# Mutating a nanobody against ribosomal protein bS20

The target is small ribosomal subunit protein bS20 from Verrucomicrobiota.

Target sequence: MANTKSALKNIRKNKARYLQNRSVSSRLKTLEKKFLSAVEEKNGELAKEISTSLISALDKAQKNNLVHANKVSRKKSRCAQLLGGLSA

Starting nanobody (both chains numbered sequentially, without an antibody scheme): QVQLVESGGGLVQPGGSLRLSCVDSRSIDLLDMMNWYRQAPGKERELVAALIGETVKMYADSVKGRFTISRDNAKNTVYLQMRDLKPEDTAVYYCNLDSLDDDGDSPWGQGTQVTVSS

Predicted starting complex, target first:
Amino acid sequence: MANTKSALKNIRKNKARYLQNRSVSSRLKTLEKKFLSAVEEKNGELAKEISTSLISALDKAQKNNLVHANKVSRKKSRCAQLLGGLSA
Amino acid sequence: QVQLVESGGGLVQPGGSLRLSCVDSRSIDLLDMMNWYRQAPGKERELVAALIGETVKMYADSVKGRFTISRDNAKNTVYLQMRDLKPEDTAVYYCNLDSLDDDGDSPWGQGTQVTVSS
């Protein structure tokens, strides 16, 4: 078929994008779990440290159109709420 | 469909125990927050307990050590186990889902009455 070379290039490009997006999503979930674990242990210093990495990962996911801005904003706000509960 | 139904209230003597139930049929994001509130007559509704995800539990100071929030994922049910109940715990108790998704807000239900005789 006349478009076989173009079709193969598109498949390779789509596979690379999929793998990068999966890596970004997997890191987000990992950071969220670590953050919640630190909050559960009442380790405010660790929770704050992880929250910085989590916010950065959320911003990257938003820039890559993997997470909508409204959901990113809500996740950041929830993280701040949980951190505020530890600072006493 | 989000329909939160509270149950398990009743009349109990001081020092008694009750377990409240809140049925929630929604999928939960790791950072979604299930809350228990209470409202005594003439007072504003106040947050009593919250469960974030499956593990992080937060309590109002007035109930720490006496109330326990938990979740049974197989039944999509969140519980509030209340022990050592006091007259000041008398209120209508409500559960509420604070979802990170916009379209999942649960309206306030009818609540469940807890009355501690005094």

All structures and binding effects here come from model predictions, and experiments might show something different.

## The CDR3 and CDR1 loops

The first candidate puts an aromatic ring into CDR3 with L100F. The starting nanobody, our running best, cannot be placed reliably on the target, so L100 has no known partners. The mutation is expected to hurt, and the binding position stays uncertain.

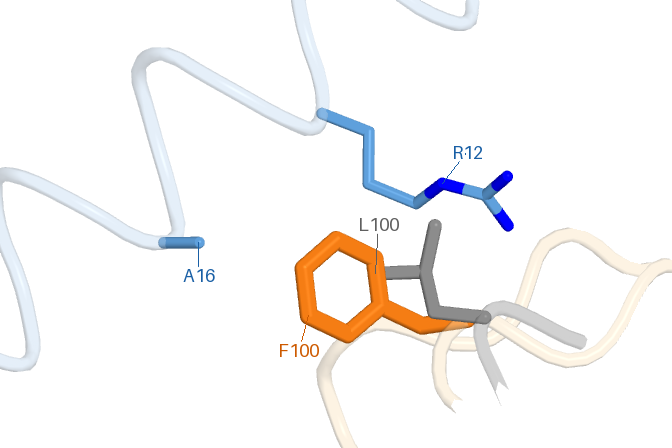
L100F near target R12 and A16, with the old binder overlaid on the new pose, the old side chain in gray, the new one in orange and target residues in blue. Here and below, any dashes link polar atoms that lie close in one sampled model; the discussion ignores those that don't recur across predictions.

D29I trades a CDR1 carboxylate, also without assignable contacts, for a branched hydrocarbon. It is predicted to be damaging. Losing an acid may be unhelpful against such a basic target, though there is no dependable pose to support that reading.

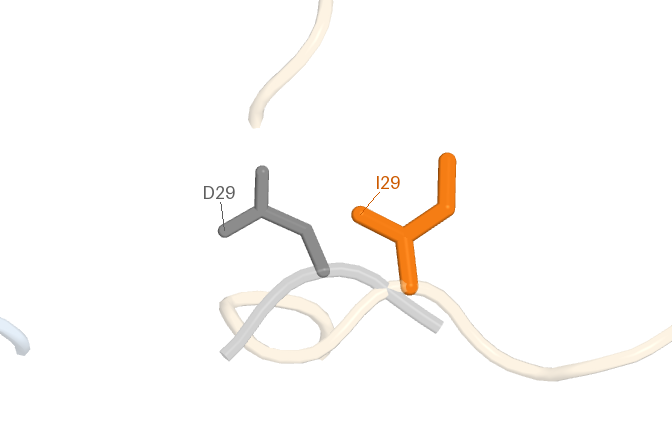
D29I with the old binder overlaid on the new pose and no target residue near enough to draw.

D32Y replaces another CDR1 aspartate of unknown role, this time with a large ring. This too is expected to hurt, and no trustworthy interface emerges.

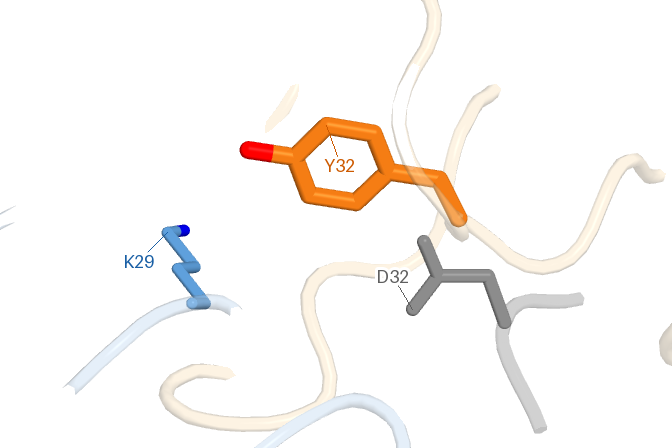
D32Y near target K29, with the old binder overlaid on the new pose.

D29N and D32V together neutralize both of those aspartates. The pair is predicted to be damaging. Placement remains unresolved, and neither mutation can be blamed individually.

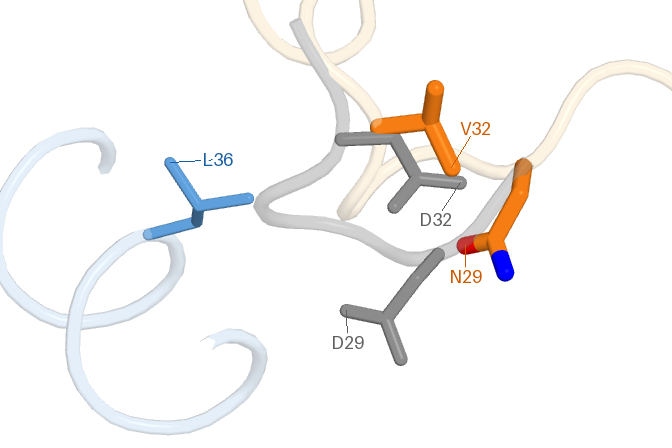
D29N and D32V near target L36, with the old binder overlaid on the new pose.

Back in CDR3, L100A trims the leucine to a methyl group. The smaller residue is expected to hurt, with no reliable contacts to say why.

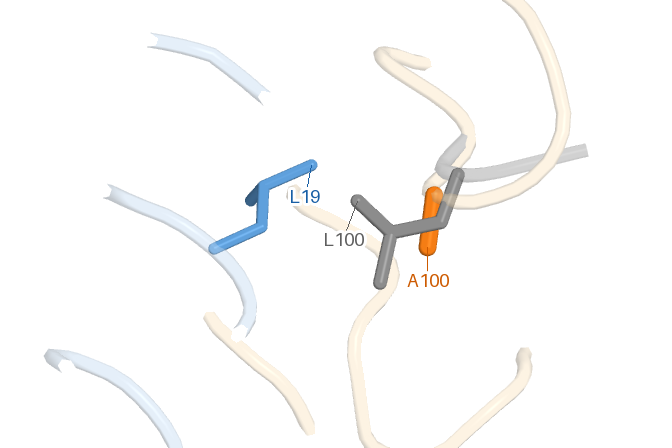
L100A near target L19, with the old binder overlaid on the new pose.

D32T offers a small, neutral, polar residue in place of the CDR1 acid. The prediction is that it hurts, and the nanobody still has no settled site.

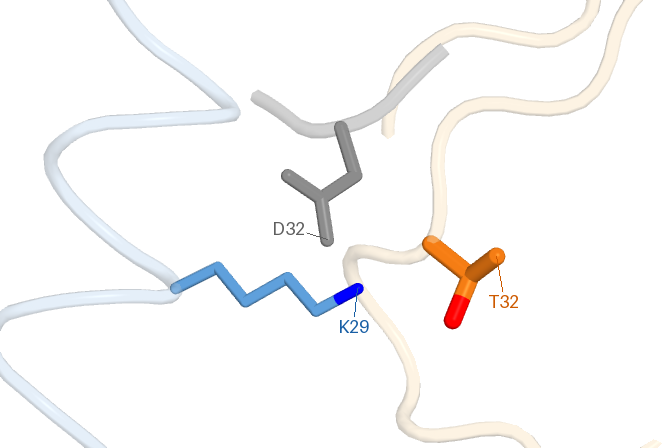
D32T near target K29, with the old binder overlaid on the new pose.

L100G removes the leucine side chain altogether and frees the backbone. It is predicted to be damaging. The pose stays uncertain, so shedding bulk here is apparently not enough.

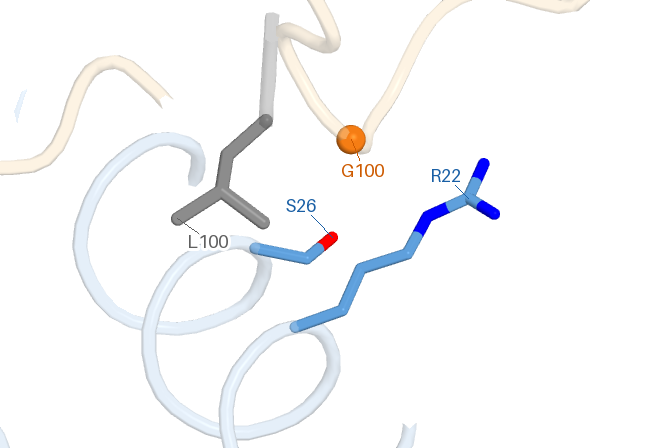
L100G near target R22 and S26, with the old binder overlaid on the new pose.

Pairing L31A with L100F shrinks a CDR1 leucine while enlarging the CDR3 one, neither having established partners. The combination is expected to hurt and yields no convincing complex. L100F was unfavorable alone, so this says little about alanine at 31.

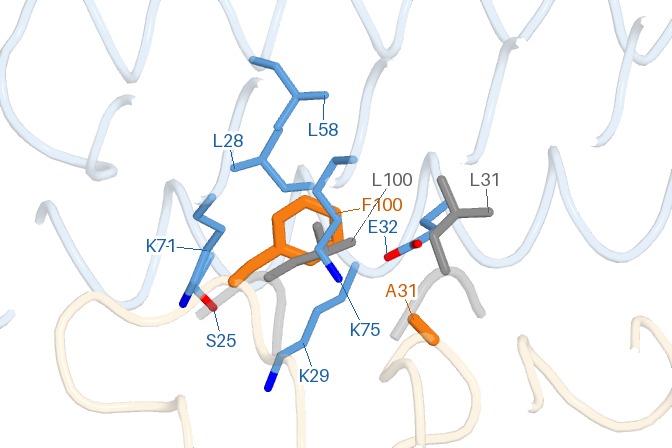
L31A and L100F amid target S25, L28, K29, E32, L58, K71 and K75, with the old binder overlaid on the new pose.

L100T swaps the same CDR3 leucine for a short, branched side chain bearing a hydroxyl. It is predicted to be strongly advantageous and becomes the running best. The nanobody now has a defined pose, with T100 resting against target R74 and K75. Threonine may suit these residues because it offers carbon for their long stems and polarity for their charged surroundings, a combination that leucine, phenylalanine, alanine and glycine all lack.

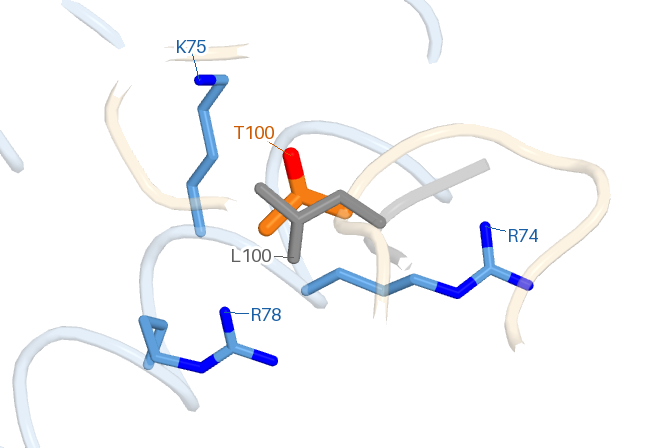
L100T beside target R74, K75 and R78.

## The CDR1 and CDR2 loops

On the L100T background, D29E lengthens a CDR1 acid and G53S adds a side chain in CDR2. D29 forms salt bridges with target K71 and K75 while lying near the like-charged target E32, and G53 has no consistent partner. The pair is expected to hurt badly, and the defined pose is lost. Glutamate might misplace the charge, or serine might disturb a turn that needs glycine; the two effects cannot be separated.

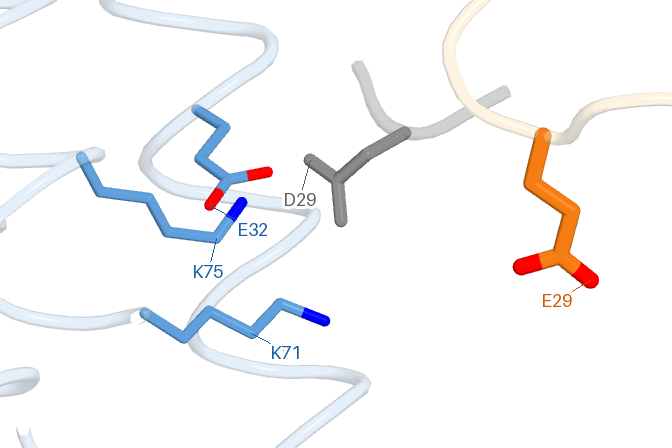
D29E overlaid on the earlier pose, near target E32, K71 and K75.

L30Q and L31Y make two CDR1 leucines more polar. L30 lies against target K29, E32 and K33. L31 touches target E32, L36 and K75, and its backbone hydrogen-bonds to target R78. Together the mutations are predicted to be severely damaging, leaving no reliable placement. Burying an amide or hydroxyl without a partner could be the cost, but either mutation might be responsible.

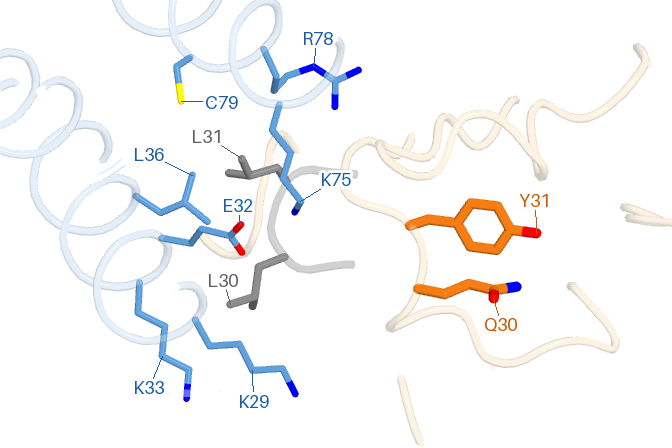
L30Q and L31Y overlaid on the earlier pose, among target K29, E32, K33, L36, K75, R78 and C79.

D32F puts a hydrophobic ring where the aspartate only grazes target R78. A large loss in binding is predicted, and the pose dissolves. So faint a contact does not explain that. Since every replacement tried at 32 has fared worse, the aspartate may matter for loop shape or overall charge.

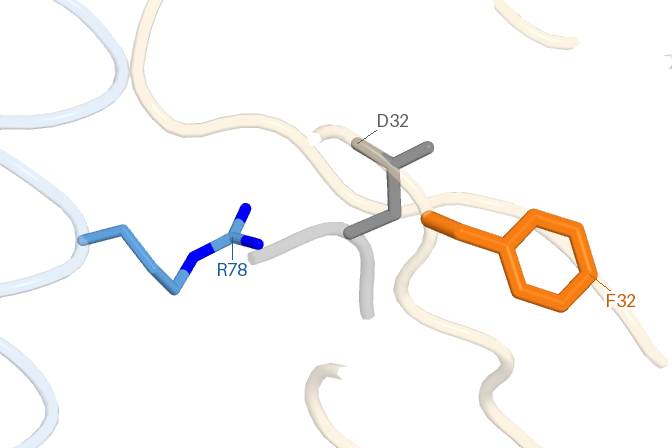
D32F overlaid on the earlier pose, near target R78.

In CDR2, T55R installs a long cation where threonine just brushes target E40. It is predicted to be tolerated, with essentially no change, so the running best keeps T55. The arginine forms a salt bridge with target E40 and both touches and hydrogen-bonds to target S37. Those gains may be offset by the cost of desolvating and immobilizing a flexible side chain.

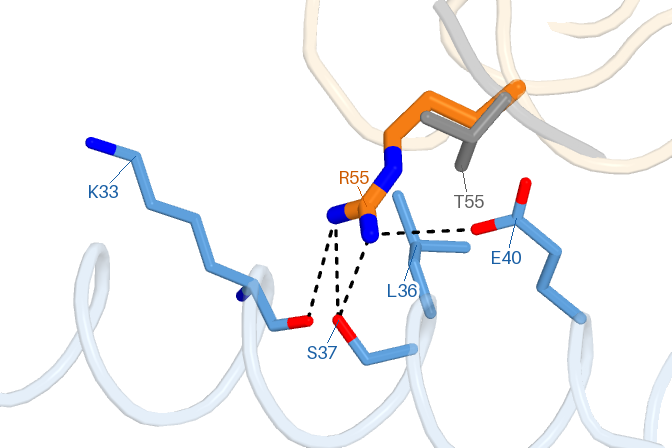
T55R near target K33, L36, S37 and E40.

I52V removes one methyl group from a CDR2 residue that leans on target L82. This is expected to help, and it joins L100T in the running best. V52 keeps that contact and binder M58 now reaches target L82 too, although binder D102 loses a backbone hydrogen bond to target R74. The shorter side chain plausibly lets CDR2 settle closer around the leucine.

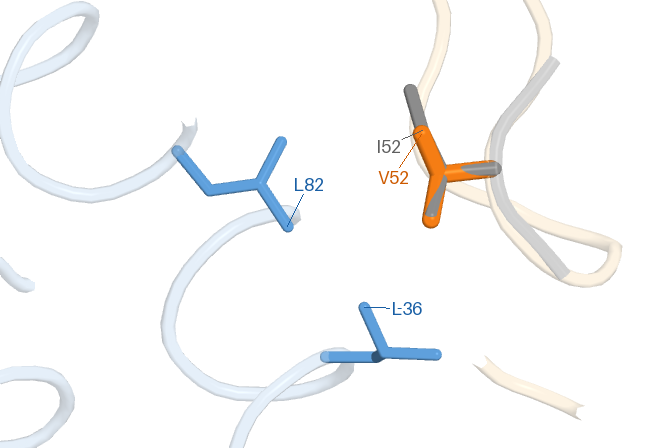
I52V beside target L36 and L82.

L30P and L31F stiffen CDR1 and give it an aromatic ring. Beforehand, L30 meets target K29, E32 and K33, while L31 meets target E32, L36 and K75 and makes the backbone bond to target R78. The pair is predicted to be advantageous, and both mutations enter the running best.

P30 retains the leucine's partners. F31 keeps the old contacts and adds packing against target F35, L54, R78 and C79. Elsewhere, binder V52 reaches target L36 and binder T100 hydrogen-bonds to target K75, while binder D98 loses a backbone bond to target R78. The ring probably fills a hydrophobic pocket between helices, and proline may preorganize the loop, but neither mutation was tried alone.

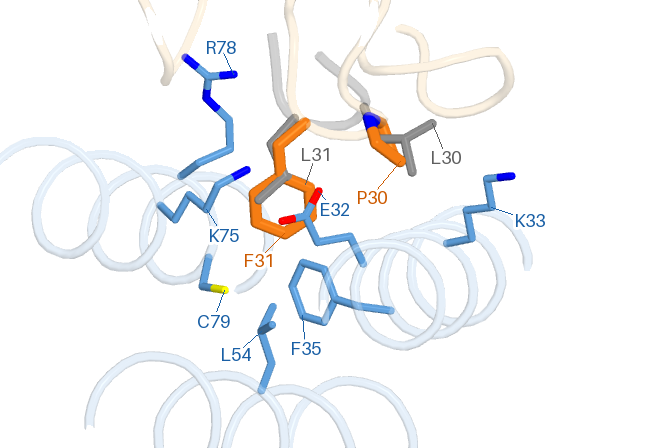
L30P and L31F among target E32, K33, F35, L54, K75, R78 and C79.

T55G deletes a CDR2 side chain that by now sits against target E40. It is predicted to be tolerated, with no clear gain, and T55 stays. Glycine keeps only a faint touch on that glutamate. With arginine also neutral, this side chain seems to contribute little.

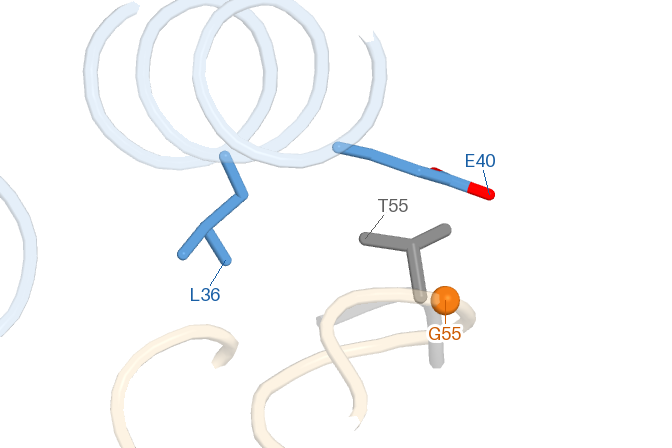
T55G near target L36 and E40.

F31N substitutes a small amide for the ring nestled among target E32, F35, L36, L54, K75, R78 and C79. It is expected to hurt severely, and the nanobody can no longer be placed with confidence. Asparagine could in principle keep the backbone bond to target R78, so lost hydrophobic packing is the likelier cause.

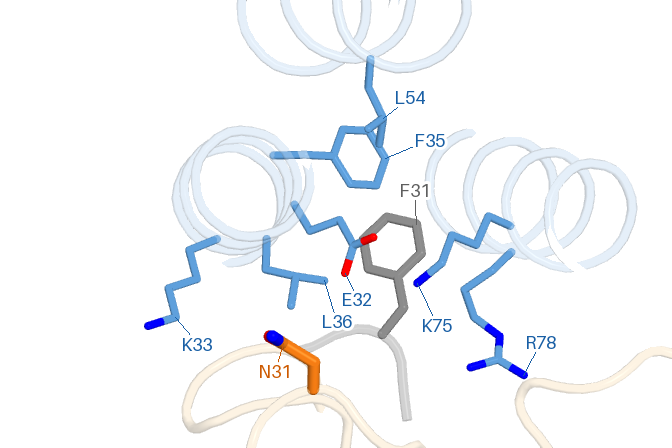
F31N overlaid on the earlier pose, among target E32, K33, F35, L36, L54, K75 and R78.

## The whole interface

The best design overall carries L30P, L31F, I52V and L100T. It has a confidently modelled interface and is predicted to bind far better than the start.

Final sequence: QVQLVESGGGLVQPGGSLRLSCVDSRSIDPFDMMNWYRQAPGKERELVAALVGETVKMYADSVKGRFTISRDNAKNTVYLQMRDLKPEDTAVYYCNLDSTDDDGDSPWGQGTQVTVSS

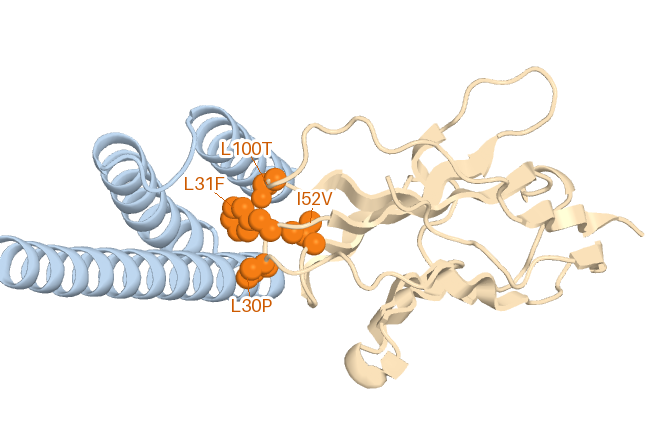
The final complex, with the target in pale blue, the binder in pale orange and the side chains that differ from the start as orange spheres.

The predictions favor a hydrophobic core with polar and acidic residues alongside it. Binder position 31 suits a nonpolar ring reaching target F35, L36, L54 and C79, with proline accommodated at 30. In CDR2, valine is preferred over isoleucine at 52, where it shares target L36 and L82 with binder V56 and M58.

On the target's basic patch, threonine is the favored residue at binder position 100, against target R74 and K75. Binder D29, D98 and D101 form modelled salt bridges with target K75, R78 and K71 respectively, though D98 and D101 were never varied.

The predictions argue against replacing binder D29 or D32, putting polar residues at 30 and 31, or using phenylalanine, alanine or glycine at 100. Position 55 looks permissive, and even an added salt bridge there brings no predicted gain.